# Mutating a nanobody against UPF0250 protein ARC20_12180

The target is UPF0250 protein ARC20_12180: MEIKSDNPDHGFQFPGTFELSAMGTADKGLETELPRLLTDSGVEVLEERISWRHSSNGKYVSVRIGFRAESREQYDAAHAALRDHPEVKWTL

The starting nanobody, numbered sequentially along its chain: EVQLVESGGGLVQPGRSLTLSCAASGFTLGINTPGWYRQAPGKQRELVAAIIGKIPMYADSVKGRFTISRDNAKNSIYLQMNSLRPEDTALYYCAAYNAITGEQYWGQGTQVTVSS

Here is the predicted structure of the unmutated complex.
Amino acid sequence: MEIKSDNPDHGFQFPGTFELSAMGTADKGLETELPRLLTDSGVEVLEERISWRHSSNGKYVSVRIGFRAESREQYDAAHAALRDHPEVKWTL
Amino acid sequence: EVQLVESGGGLVQPGRSLTLSCAASGFTLGINTPGWYRQAPGKQRELVAAIIGKIPMYADSVKGRFTISRDNAKNSIYLQMNSLRPEDTALYYCAAYNAITGEQYWGQGTQVTVSS
Repeated sequence: MEIKSDNPDHGFQFPGTFELSAMGTADKGLETELPRLLTDSGVEVLEERISWRHSSNGKYVSVRIGFRAESREQYDAAHAALRDHPEVKWTL
Repeated sequence: EVQLVESGGGLVQPGRSLTLSCAASGFTLGINTPGWYRQAPGKQRELVAAIIGKIPMYADSVKGRFTISRDNAKNSIYLQMNSLRPEDTALYYCAAYNAITGEQYWGQGTQVTVSS
């Protein structure tokens, strides 16, 4: 196998199943809106792979979303949709 | 004026069932992301069930026991709660996300208490 730096996908295999996580302000509907945004970006969200958890002080919610993507472009669009949401503080 | 009004809460024994209802006025639930949240004393408000498009989504703690449904003609959503447990005791809120305004709307809540 060639070193990963020569692979434009950096080891990602497409099509494939991936996961993104986002954390943002609680009580802003992120648990439902973020999966909807991923669907709108063109990836196939896997409803059984959606979960959420609140921070200990209740101010933040983390949302984890499993999905299928056909290409790096679809993956990057899904990530950008989460990252760019005004109430999202960070993504992973 | 946007209003979400919950009803159907009450005191029930473990193992019994309840149906919660939420009627919306001032906006259309069918074009929003409606759902049910709950908040137990001393805990964060958490999503229990929602409808995203036509697909229902559930918290792991209620899967197989709770069923969300929507009646667009009545601009309402429902939560059928079966096999209730003491840990389901909470104030249950109807909520809807309005993608046009970017705001989450909340009802006042209906209390569900599961106790012997």

Every structure and outcome here comes from comparing computed models, and none has been measured.

## Step 1: T33N

The binder's T33, in CDR1, rests against target T32. The bottom line on T33N is much better predicted binding.

N33 keeps that contact and adds hydrogen bonds to target T32 and E33, while binder Q104 picks up target G29. The amide probably reaches polar partners that threonine's shorter side chain cannot. This becomes the best design so far.

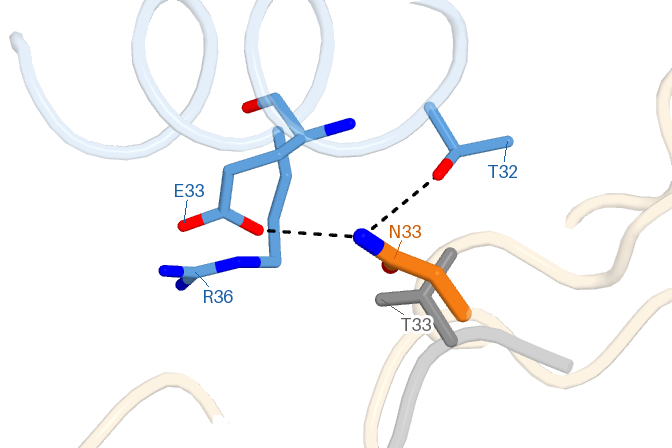
T33N, with the old side chain in gray, the new one in orange, and target T32, E33 and R36 in blue. Dashes in these pictures mark polar contacts in a single prediction; the description keeps to bonds found in a majority of the models.

## Step 2: N33S and A59T

Binder N33 hydrogen-bonds to target T32 and E33, and A59 in CDR2 lies against target W52. After N33S and A59T, the predicted affinity is lower.

S33 only grazes target T32 and R36, while T59 still meets W52. Losing the amide's bonds is a plausible cost, despite a bond gained between binder Y37 and target E31, but A59T may contribute. Neither mutation is kept.

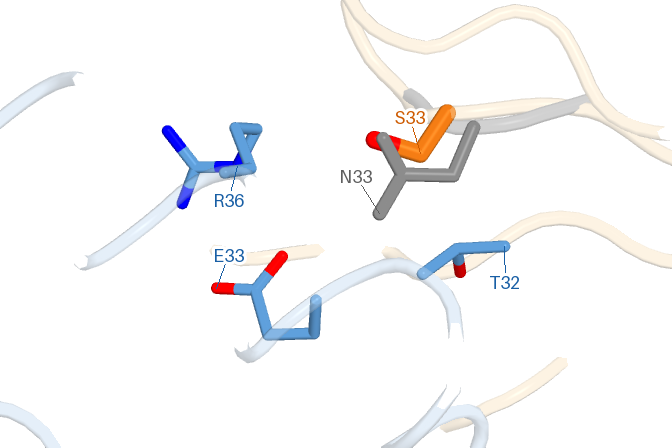
N33S beside target T32, E33 and R36.

## Step 3: M57K and Q104Y

In the binder, M57 of CDR2 contacts target T32, I50 and W52, and Q104 of CDR3 contacts target K28 and G29. Relative to the best design so far, M57K with Q104Y is predicted to make a far poorer binder.

The variant cannot be placed reliably on the target. A charged lysine may suit the greasy I50 and W52 patch badly, though the tyrosine could equally be responsible. Both are dropped.

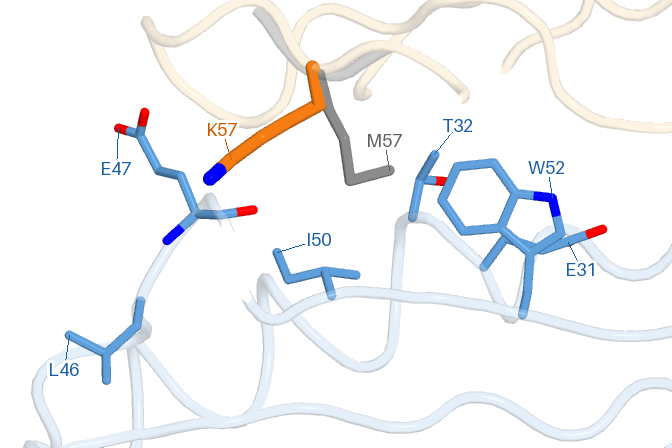
M57K laid onto the earlier design's pose, near target T32, I50 and W52.

## Step 4: Y97R and Q104H

Binder Y97, in CDR3, leans on target E33 and hydrogen-bonds to target H85, while Q104 covers target K28 and G29. In terms of modelled binding, the Y97R and Q104H variant is severely impaired.

No dependable binding arrangement emerges. An arginine near target K28 might be repelled, but the two mutations cannot be judged separately, and neither goes forward.

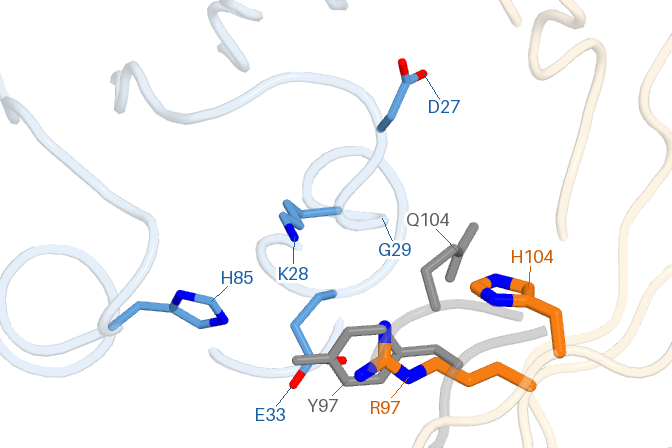
Y97R and Q104H with target K28, G29, E33 and H85.

## Step 5: N32D and Y97F

Binder N32, in CDR1, has no consistent partner, whereas Y97 touches target E33 and H85. The variant carrying N32D and Y97F is expected to bind much less strongly than the best design so far.

D32 forms a salt bridge with target R36, but F97 merely brushes target T32, and binder N33 loses its packing on T32 and its bond to E33. The new charge pair apparently cannot offset these losses, which either mutation could cause. Both are discarded.

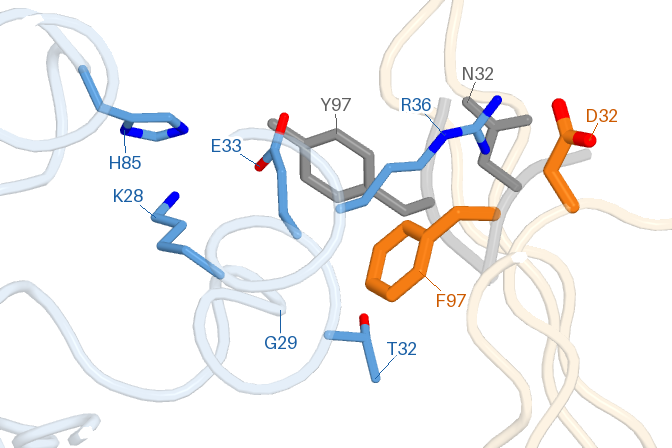
N32D and Y97F among target T32, E33, R36 and H85.

## Step 6: N32Y and Q104M

This step changes the binder's unengaged N32 along with Q104, which sits against target K28 and G29. With N32Y and Q104M in place, the binder falls far short of the best design so far in predicted binding.

The modelled complex is too uncertain to read. Methionine lacks glutamine's polar tip and tyrosine adds bulk, and either might matter. The pair is left behind.

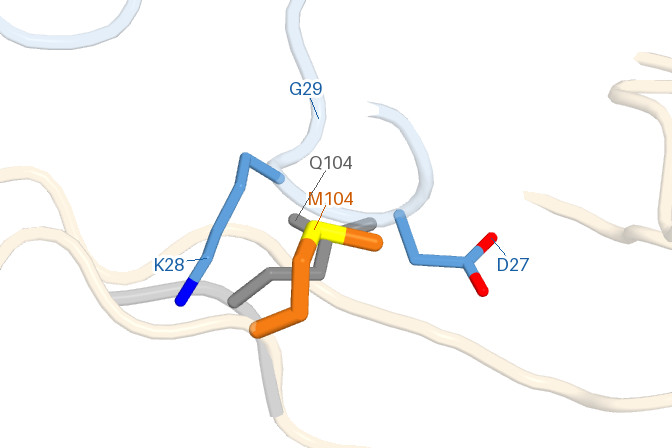
Q104M next to target D27, K28 and G29.

## Step 7: M57N

Binder M57 spans target T32, I50 and W52. For M57N, the prediction comes down to poorer binding.

N57 retains only W52. A few contacts appear elsewhere, including binder I52 on target I50, but the bond from binder N33 to target E33 disappears. A short polar side chain probably covers this hydrophobic patch less well than flexible methionine, so M57 stays.

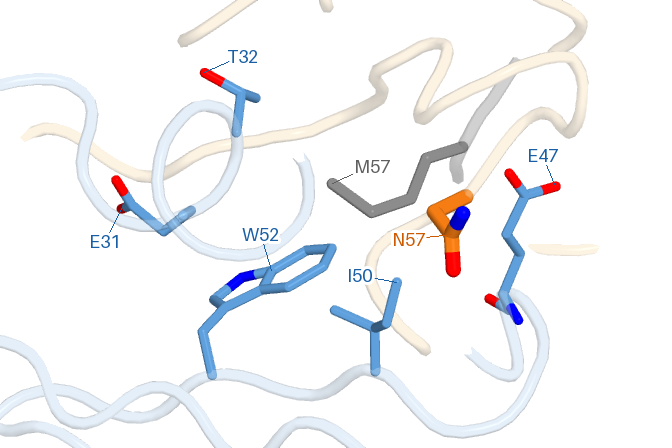
M57N facing target T32, I50 and W52.

## Step 8: Q104Y

Binder Q104, the neighbor of target K28 and G29, now changes alone. After Q104Y, the computed affinity is much lower.

Y104 hydrogen-bonds to target T32 instead. In the binder's framework, Q44 leaves target H54 and G58, and R45 loses its salt bridge to target D27. The large ring seems to shift the whole binder, gaining a bond at the expense of a framework anchor. This mutation could by itself account for step 3, and it is not kept.

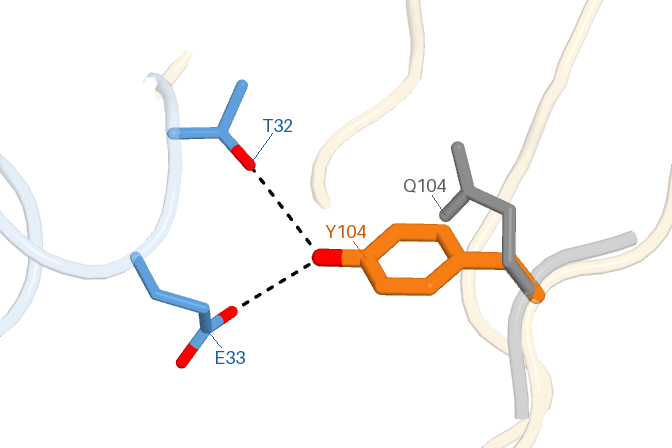
Q104Y near target T32 and E33, with the old binder laid onto the new pose.

## Step 9: I52Y and Q104D

Binder I52, in CDR2, nestles against T32, P35 and R36 on a target helix, and Q104 meets target K28 and G29. Compared with the best design so far, I52Y and Q104D give a far weaker predicted binder.

There is no trustworthy pose to inspect. Tyrosine may crowd the helix, or aspartate may sit unfavorably near target D27. Neither is retained.

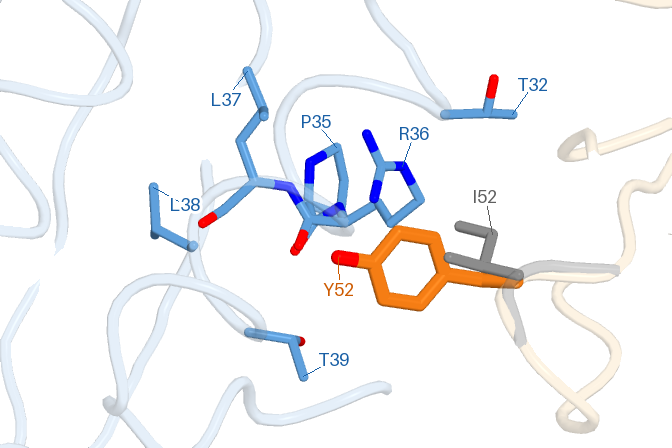
I52Y laid onto the earlier design's pose, by target T32, P35, R36 and T39.

## Step 10: A59I

The methyl group of binder A59 touches target W52. As far as predicted binding goes, the A59I variant is badly impaired.

The binder no longer settles into a clear position. There may be too little room beside the tryptophan for a branched side chain, which would also fit the decline with threonine in step 2. Alanine stays.

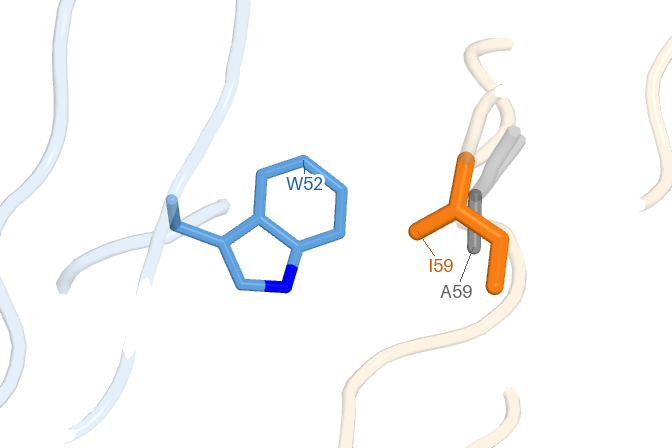
A59I beside target W52.

## Step 11: N33W and Y97N

Binder N33 and Y97 both contact target E33, and they also hydrogen-bond to target T32 and H85, respectively. The N33W and Y97N variant is predicted to bind far less strongly than the best design so far.

Its placement is uncertain. Adding a bulky ring at one position and removing one at the other plausibly disrupts both contacts with E33. The pair is rejected.

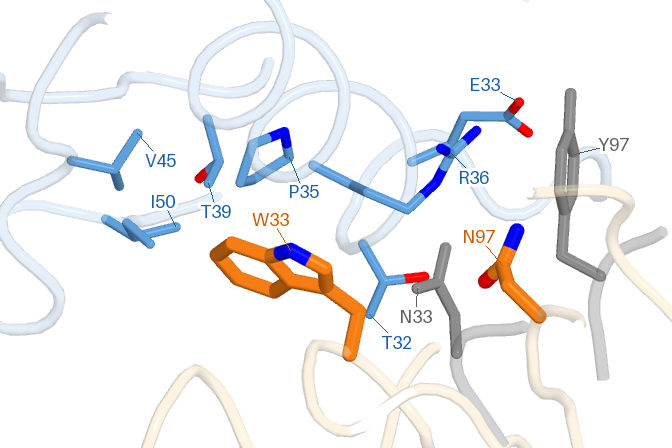
N33W and Y97N with target residues including T32, E33, P35 and R36.

## Step 12: A59D

Here binder A59, next to target W52, becomes an acid. With A59D in place, modelled binding trails the best design so far by a wide margin.

No reliable complex is predicted. Aspartate is larger than alanine, and pressing its charge against an aromatic ring probably costs it favorable contact with water. A59 is retained.

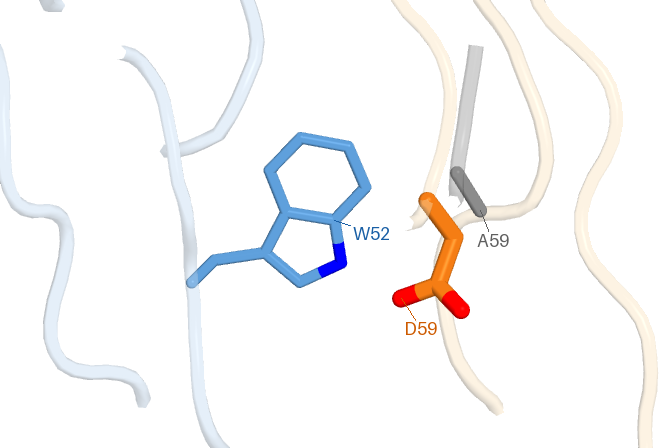
A59D next to target W52.

## Step 13: N33Y

Binder N33, hydrogen-bonded to target T32 and E33, is replaced on its own. The verdict on N33Y is much poorer predicted binding.

The variant lacks a convincing pose. Taken with threonine, serine and tryptophan, this suggests a site that needs enough polar reach to bond to the helix but has little space for a ring. N33 stays.

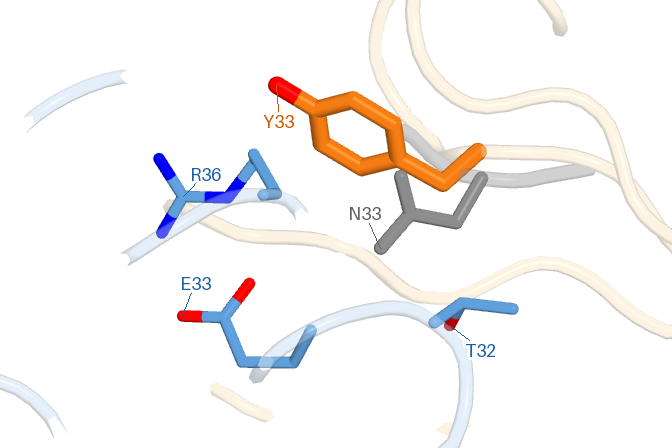
N33Y beside target T32, E33 and R36.

## Step 14: P56R and N98D

Neither P56 in the binder's CDR2 nor N98 in its CDR3 holds a steady contact with the target. After P56R and N98D, the predicted affinity is higher.

R56 lightly touches target E47, and D98 has no regular partner. Binder I55 gains target V45, while binder A59 loses target W52 and Y97 loses its bond to target H85. Attraction to E47 or a loop freed from proline might help, but the contacts do not clearly explain the gain or assign it to one mutation. Both join T33N in the best design so far.

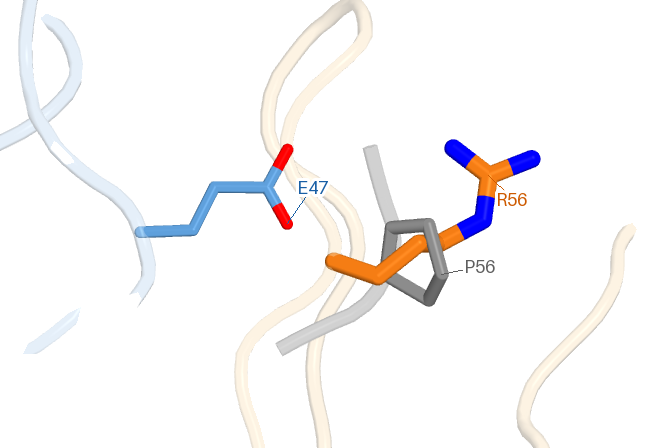
P56R near target E47.

## Step 15: Y97I

Binder Y97 now rests only on target E33. Against the updated best design so far, Y97I is expected to make a poorer binder.

I97 finds no lasting contact. Despite some gains elsewhere, binder N33 loses its bond to target E33, and R45 its salt bridge to target D27. Tyrosine's reach may help seat the surrounding interface, so it remains.

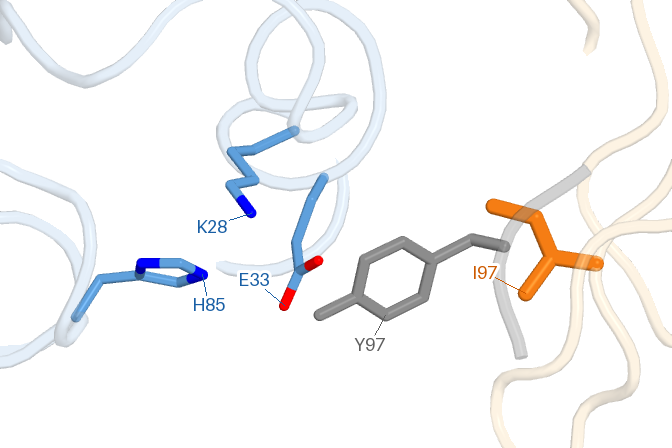
Y97I with target K28, E33 and H85.

## Step 16: R56K

Binder R56 just skims target E47. In predicted binding, the R56K variant is essentially unchanged.

K56 makes the same glancing contact, and binder Q44 adds a hydrogen bond to the backbone of target S56. Either positive side chain seems acceptable here. With no clear gain, R56 is carried forward.

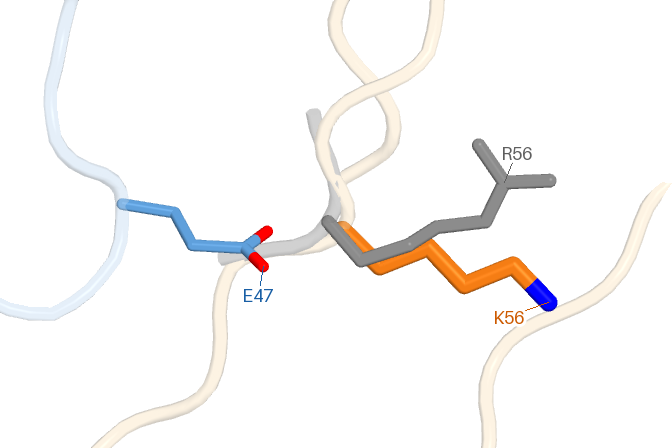
R56K near target E47.

## Step 17: I55D

Binder I55, in CDR2, lies against target V45 and E47. The I55D variant is computed to bind much more weakly than the best design so far.

Its position on the target is unresolved. Aspartate likely gives up hydrophobic contact with V45 while bringing a negative charge close to E47. I55 is kept.

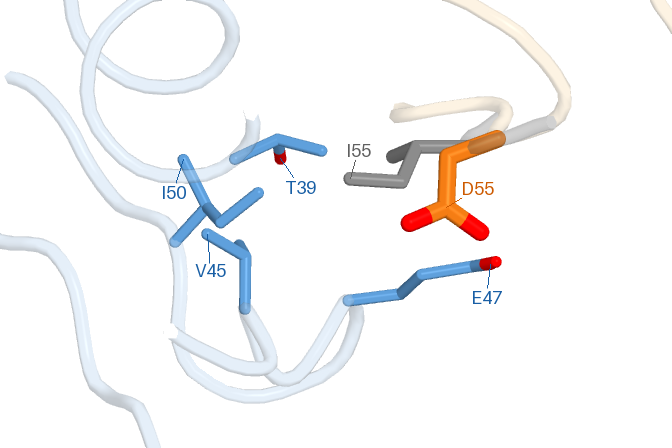
I55D laid onto the earlier design's pose, with target T39, V45, E47 and I50.

## Step 18: Y58F

Binder Y58, in CDR2, makes only marginal contact with target W52. With Y58F in place, the binder outperforms the best design so far in predicted binding.

F58 is just as peripheral. Binder Q44 gains a bond to the backbone of target S56, but that also appears in step 16 without benefit, so the contacts leave the effect of removing the hydroxyl unexplained. The mutation is kept.

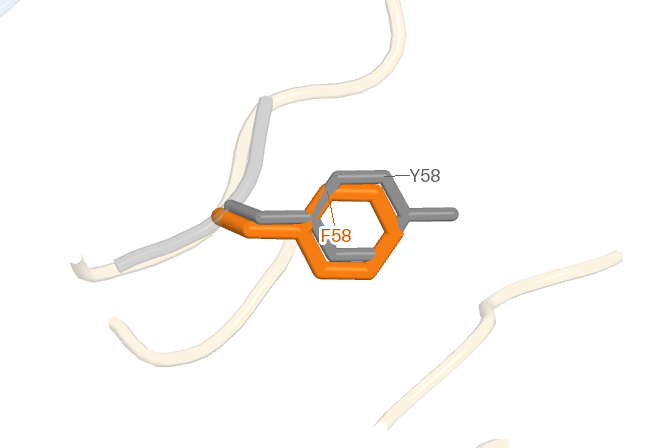
Y58F, with no target residue close enough to be drawn.

## The resulting design

The best design overall carries T33N, P56R, Y58F and N98D. It is predicted to bind far better than the starting nanobody, and its interface is modelled with confidence.

Its sequence: EVQLVESGGGLVQPGRSLTLSCAASGFTLGINNPGWYRQAPGKQRELVAAIIGKIRMFADSVKGRFTISRDNAKNSIYLQMNSLRPEDTALYYCAAYDAITGEQYWGQGTQVTVSS

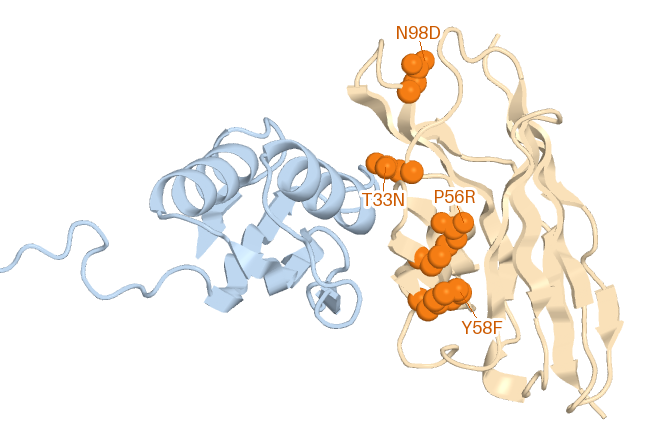
The final complex, with the target in pale blue, the binder in pale orange and the side chains that differ from the start as orange spheres.

## What this target wants from a binder

At the target helix, the predictions favor a compact polar side chain supported by close packing. Asparagine at binder position 33 bonds to target E33, tyrosine at 97 rests on the same residue, and isoleucine at 52 covers target T32, P35 and R36.

Nearby, they favor hydrophobic CDR2 residues: isoleucine at 55 against target V45, and methionine at 57 across target I50 and W52. Alanine fares best at 59, and phenylalanine beats tyrosine at 58. Arginine and lysine serve equally at 56, though the move away from proline is only tested together with N98D.

The binder's framework also carries the interface, with Q44 along target H54 to G58, R45 and W106 at target D27, and L47 on target T32 and W52. These positions are never mutated, but keeping glutamine at 104, against target K28 and G29, appears to help preserve the Q44 and R45 contacts.

The predictions argue against large rings at binder positions 33 and 104, aspartate at 55, a short polar residue at 57, added bulk or charge at 59, and giving up Y97. They favor designs that keep the helix and framework contacts together over those that trade them for one new hydrogen bond or salt bridge.